Q: The target is a DUF7674 domain-containing protein from an Acidobacteriota bacterium.

Target sequence: MRGAARLKLDENQMITQSQVMPLLLDACPGFQPVWQEHLAWWKGEEPGAFNDAAEFARYLVESYERGETHEFTAAFAAVEKTLIEGDEEARGLVTIGVIEALQTVASHSCGAHVFIQWPGPTSRVAWAQIEKLWQGKRSLMDVIRSERHHLERKIP

Starting minibinder: MTKEEFREALEILAEIYSEIGLVDEEIIERVINNISNKDWSIFFDLYYTYGLGVAAFELIDKYRQ

Structure prediction before any mutation:
């Protein structure tokens, strides 16, 4: 009975992709004005879920650089909750849009290593897996990065 | 970047994130065949800022429907 009710409630309580941003905003009140500026920049267009999540990753790096880490326990708890309770799309969104984006944004400045203390156990596994899976693929990423100056070239 | 180089990048992403199951050959072909110059501009901006995953999955979501 509890198992059957839990399965039904788990289906109804699974975090969907669209519910991820509300959870991040609830966890980090300081992100709210950054989020509003992000929406205003898009002038009512929808920027896309991954673009939205990446803005949160940038917020975390910028907050760290200002010495403002008081929201980080809650932020990474929300990411952890999504990895545990999310559907496939929600888990993918936080894995790529938050965790990978955070590693990338941080690599441009403070370094991803500064965030080692806050991710929960599920998040730590995903974090390490992303780092390992990109091992050996970095040369292709370097080629892609070097092609920025060729943006004007046609895509056949 | 050539069309073939971009296809290879998407295929590498599919391999890396295969456990998530969000990318297959059909969606890769759809992206390749429909990507616009505006899409490319957004892609490179996202790529240099947030990485290949964010940039590519944004396109994948757009063309998944």
């Amino acid at each position: 009975m509890r198992g059957a009710a839990r399965l039904k409630l788990d289906e109804n309580q699974m975090i969907t992709q669209s519910q991820v941003m509300p959870l991040l905003l609830d966890a980090c009140p300081g992100f709210q004005p950054v989020w509003q500026e992000h929406l205003a920049w898009w002038k009512g267009e929808e920027p896309g879920a991954f673009n939205d999540a990446a803005e949160f990753a940038r917020y975390l790096v910028e907050s760290y650089e200002r010495g403002e880490t008081h929201e980080f326990t809650a932020a990474f708890a929300a990411v952890e909750k999504t990895l545990i309770e999310g559907d496939e799309e929600a888990r993918g969104l936080v894995t790529i849009g938050v965790i990978e984006a955070l590693q990338t944004v941080a690599s441009h400045s403070c370094g991803a290593h500064v965030f080692i203390q806050w991710p929960g156990p599920t998040s730590r596994v995903a974090w390490a897996q992303i780092e390992k899976l990109w091992q050996g693929k970095r040369s292709l990423m370097d080629v892609i990065r070097s092609e920025r100056h060729h943006l004007e070239r046609k895509i056949p | 970047m050539t069309k073939e180089e971009f296809r290879e990048a998407l295929e590498i992403l599919a391999e890396i994130y295969s456990e998530i199951g969000l990318v297959d050959e059909e969606i890769i072909e759809r992206v390749i065949n429909n990507i616009s110059n505006k899409d490319w501009s957004i892609f490179f901006d996202l790529y240099y800022t947030y990485g290949l995953g964010v940039a590519a999955f944004e396109l994948i979501d757009k063309y998944r429907q």

All structures and binding outcomes here are computed predictions, with no experiment behind them.

What does the binder substitution T49D, in helix 3, do?

A: It is predicted to strengthen binding, so it becomes the parent, the design on which the next step builds. T49 only grazes target T104, V105 and H108, and D49 grazes just V105. Elsewhere, binder L52 gains packing against target M141, which may help, but the contacts at position 49 do not explain the gain.

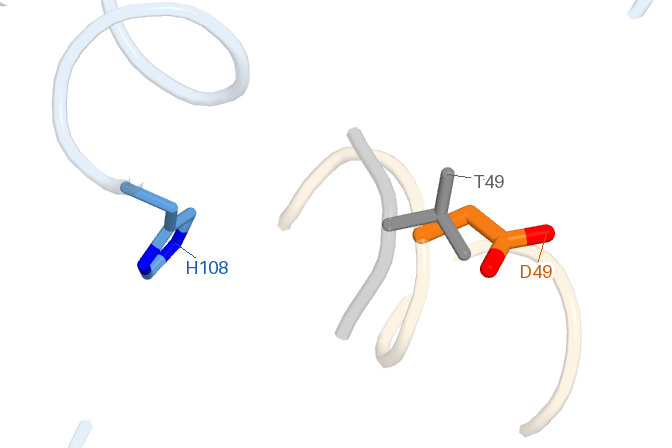
Binder T49D near target H108, with the old side chain gray, the new one orange and the target blue. The close-ups each come from a single predicted structure, whose polar contacts are dashed; the description keeps to bonds found in a majority of the models.

Q: What about L46M, in the same helix?

A: This is predicted to weaken binding, and L46 stays. Both leucine and methionine rest against target N51, and binder Y48 even adds a backbone hydrogen bond to target H108. The contacts offer no clear cause, though the more flexible methionine may cost more to hold in place.

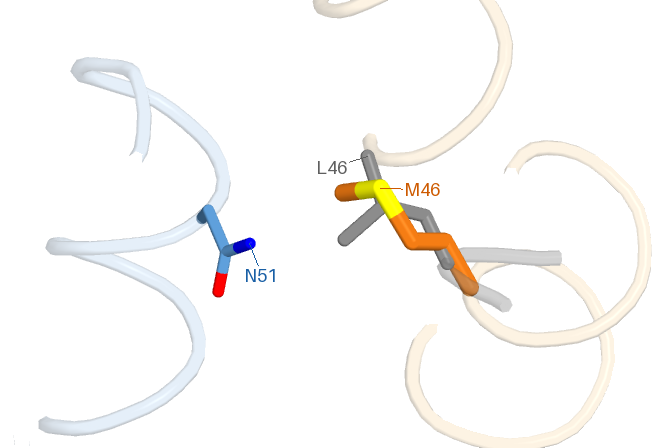
Binder L46M beside target N51.

Q: How do L13W in helix 1 and V54Y in helix 4 fare together?

A: The pair is predicted to impair binding and is dropped. L13 lies against target W134, whereas W13 only brushes target I96. Y54 keeps valine's contacts with target F50 and A54 and adds packing and a hydrogen bond to N51. However, the binder shifts, and its I16 loses target W134 and K137. The larger rings may not fit, but neither can be blamed alone.

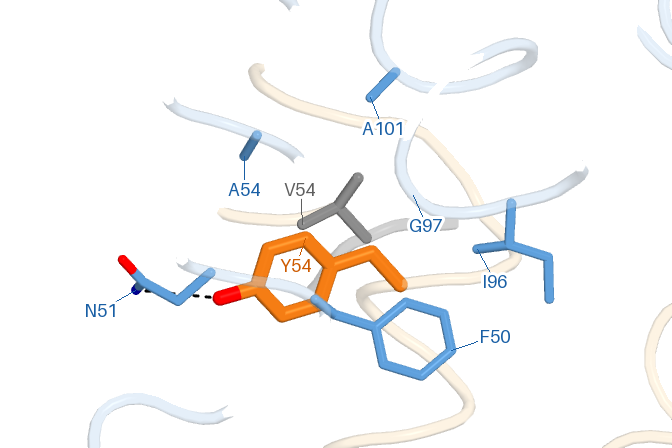
Binder V54Y among target F50, N51, A54 and I96.

Q: And D61L, in helix 4?

A: Binding is predicted to weaken, so the parent keeps D61. Leucine retains the contact with target F50 and also reaches target Q17, while binder Y17 gains packing on target E100. Since the added contact brings no benefit, this site near a glutamine may prefer a polar side chain.

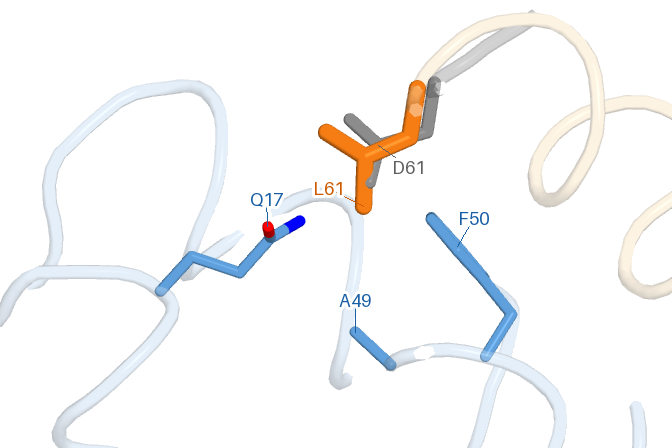
Binder D61L with target Q17, A49 and F50.

Q: What happens with E5S, in helix 1?

A: Predicted binding is essentially unchanged, and the parent stands. Serine removes a negative charge close to target E147 but makes no lasting contact itself. Binder I16, F44 and Y47 also lose interactions with target K137, R148 and M141, respectively, which may offset any relief from repulsion.

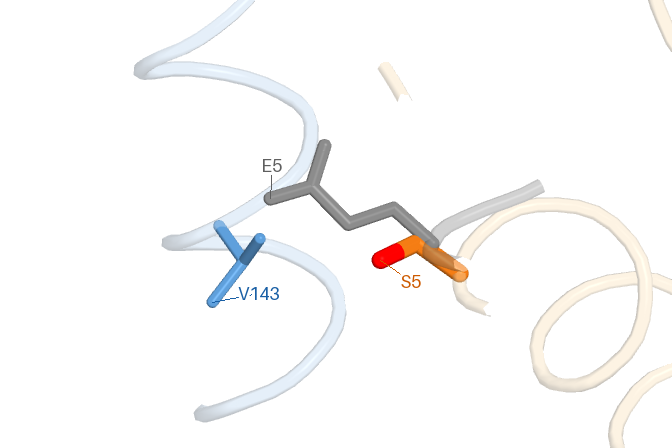
Binder E5S near target V143.

Q: The next step pairs Y17F in helix 1 with R64L near the C-terminus. What is the result?

A: It is predicted to impair binding, and neither substitution is kept. F17 still meets target I96 but lacks the hydroxyl that bonds to target E100. L64 gives up arginine's faint contact with target E89. Binder L13, I16 and L22 lose packing too, although I20 and Y48 gain some. The missing hydrogen bond is a plausible cause, but this step does not isolate it.

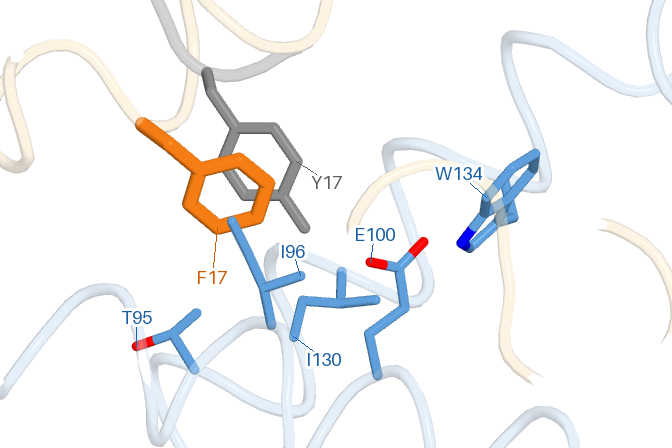
Binder Y17F with target T95, I96, E100 and W134.

Q: What about I12V with E15K, both in helix 1?

A: Together they are predicted to weaken binding and are set aside. I12 sits against target K137 and L140, while the shorter valine only skims L140. E15 lightly touches target K137, and K15 has no stable partner. Binder L13 and I16 also lose target W134. Reduced packing, a new positive charge near target K137, or both could be responsible.

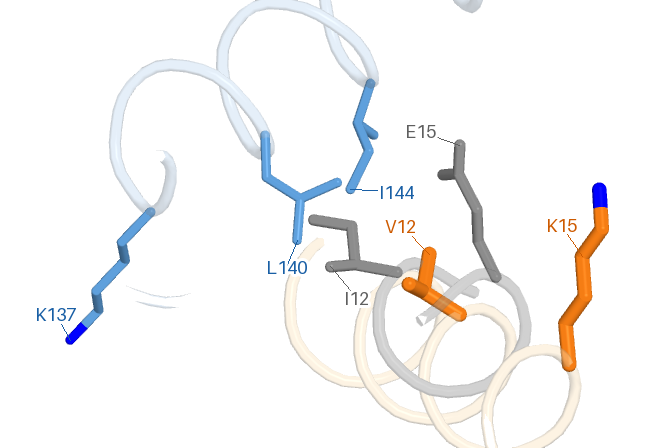
Binder I12V and E15K with target K137, L140 and I144.

Q: How does Y50Q, in helix 3, turn out?

A: It is predicted to impair binding severely, so the parent is retained. Y50 packs against target A54, R58 and V105 and hydrogen-bonds to E55 and R58. With glutamine, the binder cannot be placed reliably, leaving no new contacts to interpret. The ring probably acts as an anchor that a flexible, polar side chain cannot replace.

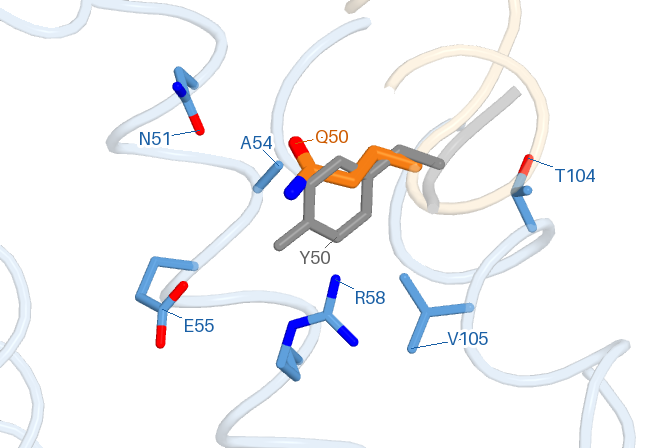
Binder Y50Q among target A54, E55, R58 and V105.

Q: And M1K at the N-terminus, combined with D45Q in helix 3?

A: This combination is predicted to weaken binding greatly and is discarded. In the parent, M1 touches target I144 and D45 forms a salt bridge with target R148. The variant's bound arrangement is too uncertain to read. Charging a hydrophobic contact and neutralizing a salt bridge could each hurt, and their effects cannot be separated.

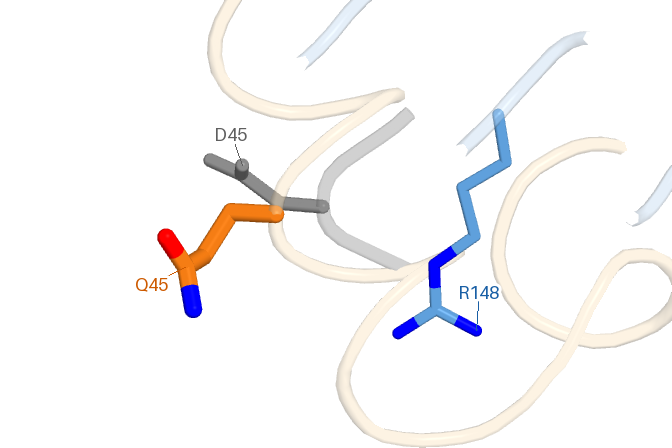
Binder D45Q beside target R148.

Q: What does Y50F do in the binder?

A: It is predicted to improve binding and joins T49D in the parent. Phenylalanine gives up the hydrogen bonds to target E55 and R58 but keeps the packing on A54, R58 and V105, with a backbone hydrogen bond to target T104. Binder Y17 also gains packing on target E100. Taken with Y50Q, this suggests that the ring is what matters, and that the hydroxyl's bonds may not repay the cost of removing it from water.

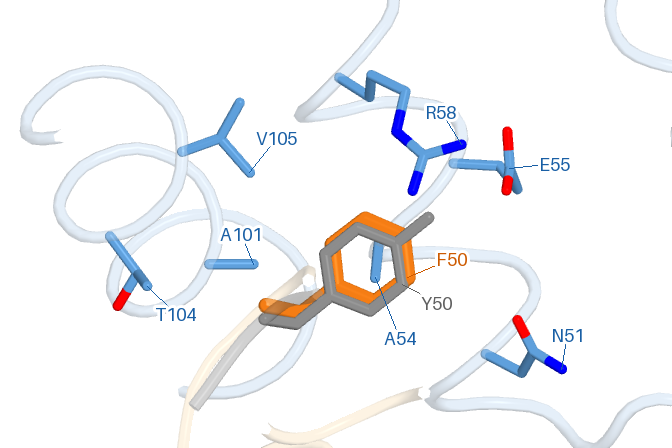
Binder Y50F with target A54, E55, R58, T104 and V105.

Q: What comes of F6L in helix 1 with D24T in the following loop?

A: Binding is predicted to strengthen, and both are carried forward. Neither position has a persistent target contact before or after, so the effect is presumably indirect and cannot be assigned to either one. Binder V54 gains packing on target A101, binder D61 a hydrogen bond to target Q17, and binder R64 a salt bridge with target E89. Binder Y17 and G53 each lose an interaction with target E100.

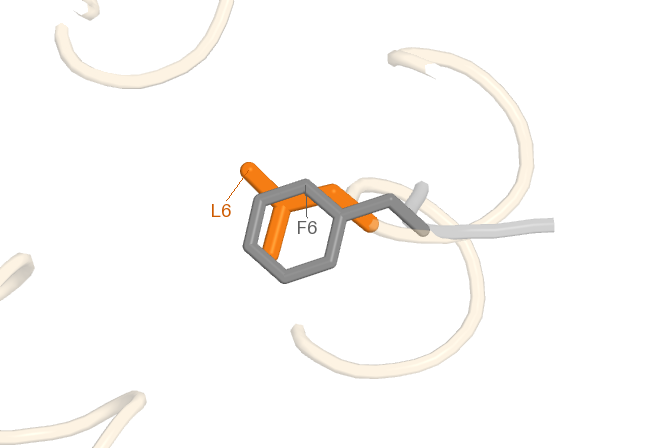
Binder F6L, with no target residue close enough to show.

Q: How about L52K, in helix 4?

A: This substitution is predicted to impair binding sharply, and L52 remains. Leucine nestles against target W134 and M141, while lysine keeps only W134. Binder G53 regains its backbone hydrogen bond to target E100, but that is evidently too little. Placing a charge on this hydrophobic patch is the likely cost.

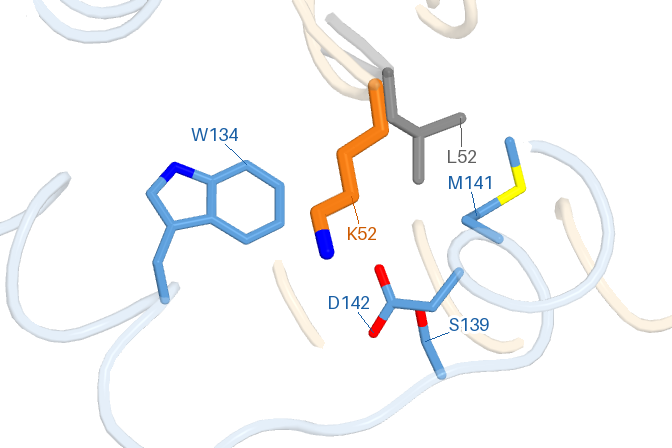
Binder L52K with target W134, S139, M141 and D142.

Q: What is the effect of I42R, in helix 3?

A: It is predicted to weaken binding and is not adopted. Arginine preserves isoleucine's contact with target W42 and adds a hydrogen bond to the backbone of target P47. Other contacts appear, including a salt bridge from binder E15 to target K137, but binder V54 loses target A101 and binder D61 loses its bond to target Q17. Those losses may outweigh the gains, though the contacts do not settle it.

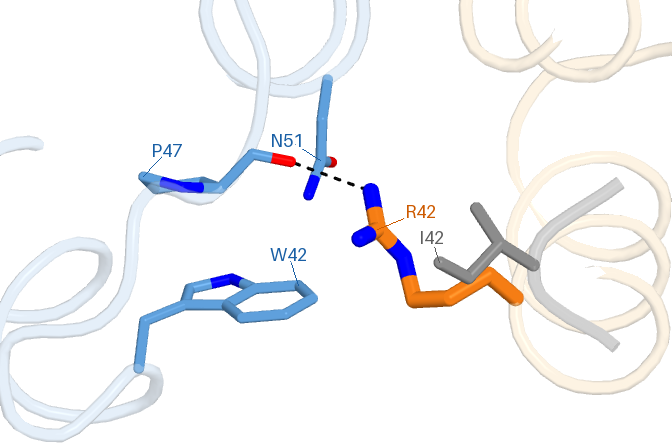
Binder I42R with target W42, P47 and N51.

Q: And A56S, in helix 4?

A: Predicted binding stays about level, so the parent keeps alanine. Neither side chain consistently touches the target, which fits a small change away from the contact surface.

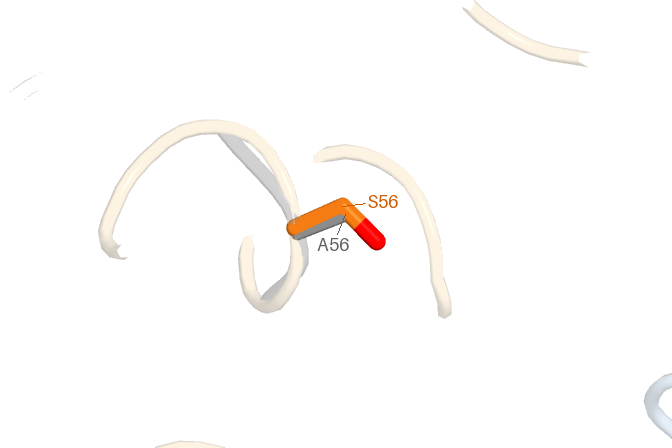
Binder A56S, with no target residue near enough to be drawn.

Q: What does E58A do in that helix?

A: Alanine here is predicted to impair binding, and E58 is kept. Glutamate lies against target G48 and F50 and hydrogen-bonds to the backbone of target F50 and N51, whereas alanine merely brushes target F50. A carboxylate suits the free backbone NH groups at the start of a helix, which is probably what the target offers here.

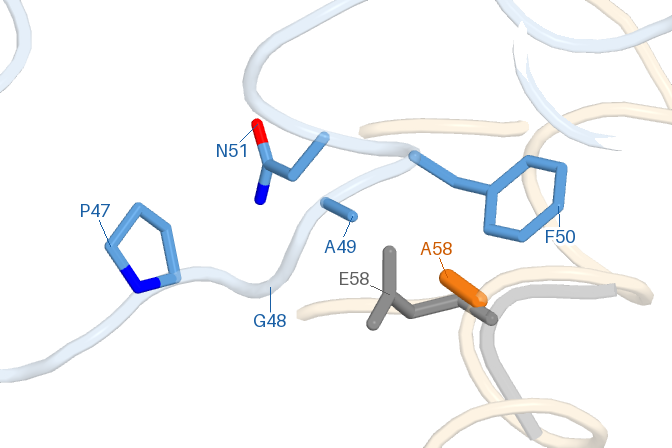
Binder E58A with target G48, A49, F50 and N51.

Q: What about F50W, in the binder's helix 3?

A: Binding is predicted to weaken markedly, so phenylalanine stays. Tryptophan keeps target A54, R58 and V105, adding packing on E55 and a hydrogen bond to N51. Along the helix, however, binder I42 loses target W42, and salt bridges from binder K38 to target E45 and binder D49 to target R58 disappear. The bigger ring may disturb how the helix sits.

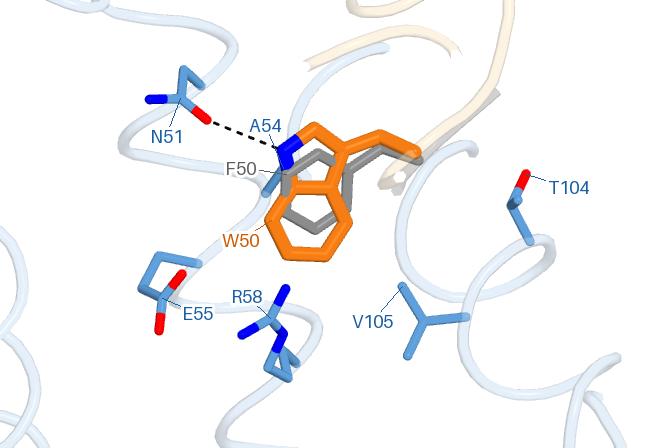
Binder F50W among target N51, A54, E55, R58 and V105.

Q: Which design is best overall?

A: The one carrying F6L, D24T, T49D and Y50F. Together these are predicted to strengthen binding greatly over the start, and the interface is modelled with confidence.

Its sequence: MTKEELREALEILAEIYSEIGLVTEEIIERVINNISNKDWSIFFDLYYDFGLGVAAFELIDKYRQ

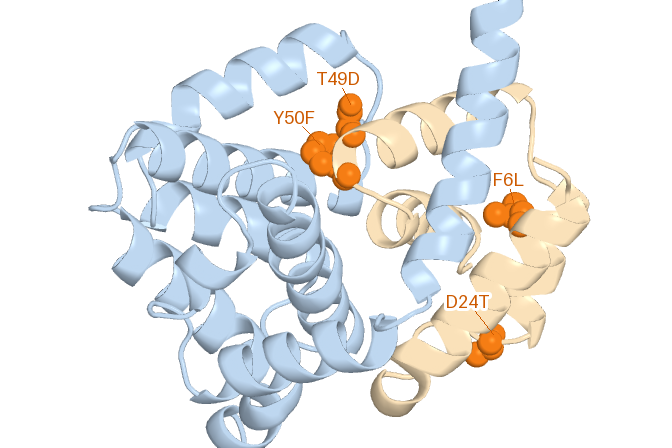
The final complex, with the target pale blue, the binder pale orange and side chains that differ from the start as orange spheres.

Q: What does this target want from a binder?

A: The predictions favor an aromatic ring at binder position 50, against target A54, R58 and V105, with phenylalanine ahead of tyrosine and both far ahead of glutamine or tryptophan. They favor hydrophobic binder L52 on target W134 and M141, binder E58 bonding to the backbone of target F50 and N51, and polar binder D61 near target Q17. Binder I42 and L46 also fare better than their replacements.

Paired steps suggest, less firmly, keeping binder I12 and L13 against target K137 and W134, a compact V54, and the Y17 hydroxyl for target E100. In the final model, binder K38, D49 and R64 form salt bridges with target E45, R58 and E89, respectively.

The predictions argue against a positive charge at binder position 52, removing the carboxylate at 58 or 61, and enlarging side chains just to add contacts, since local gains can come with losses elsewhere.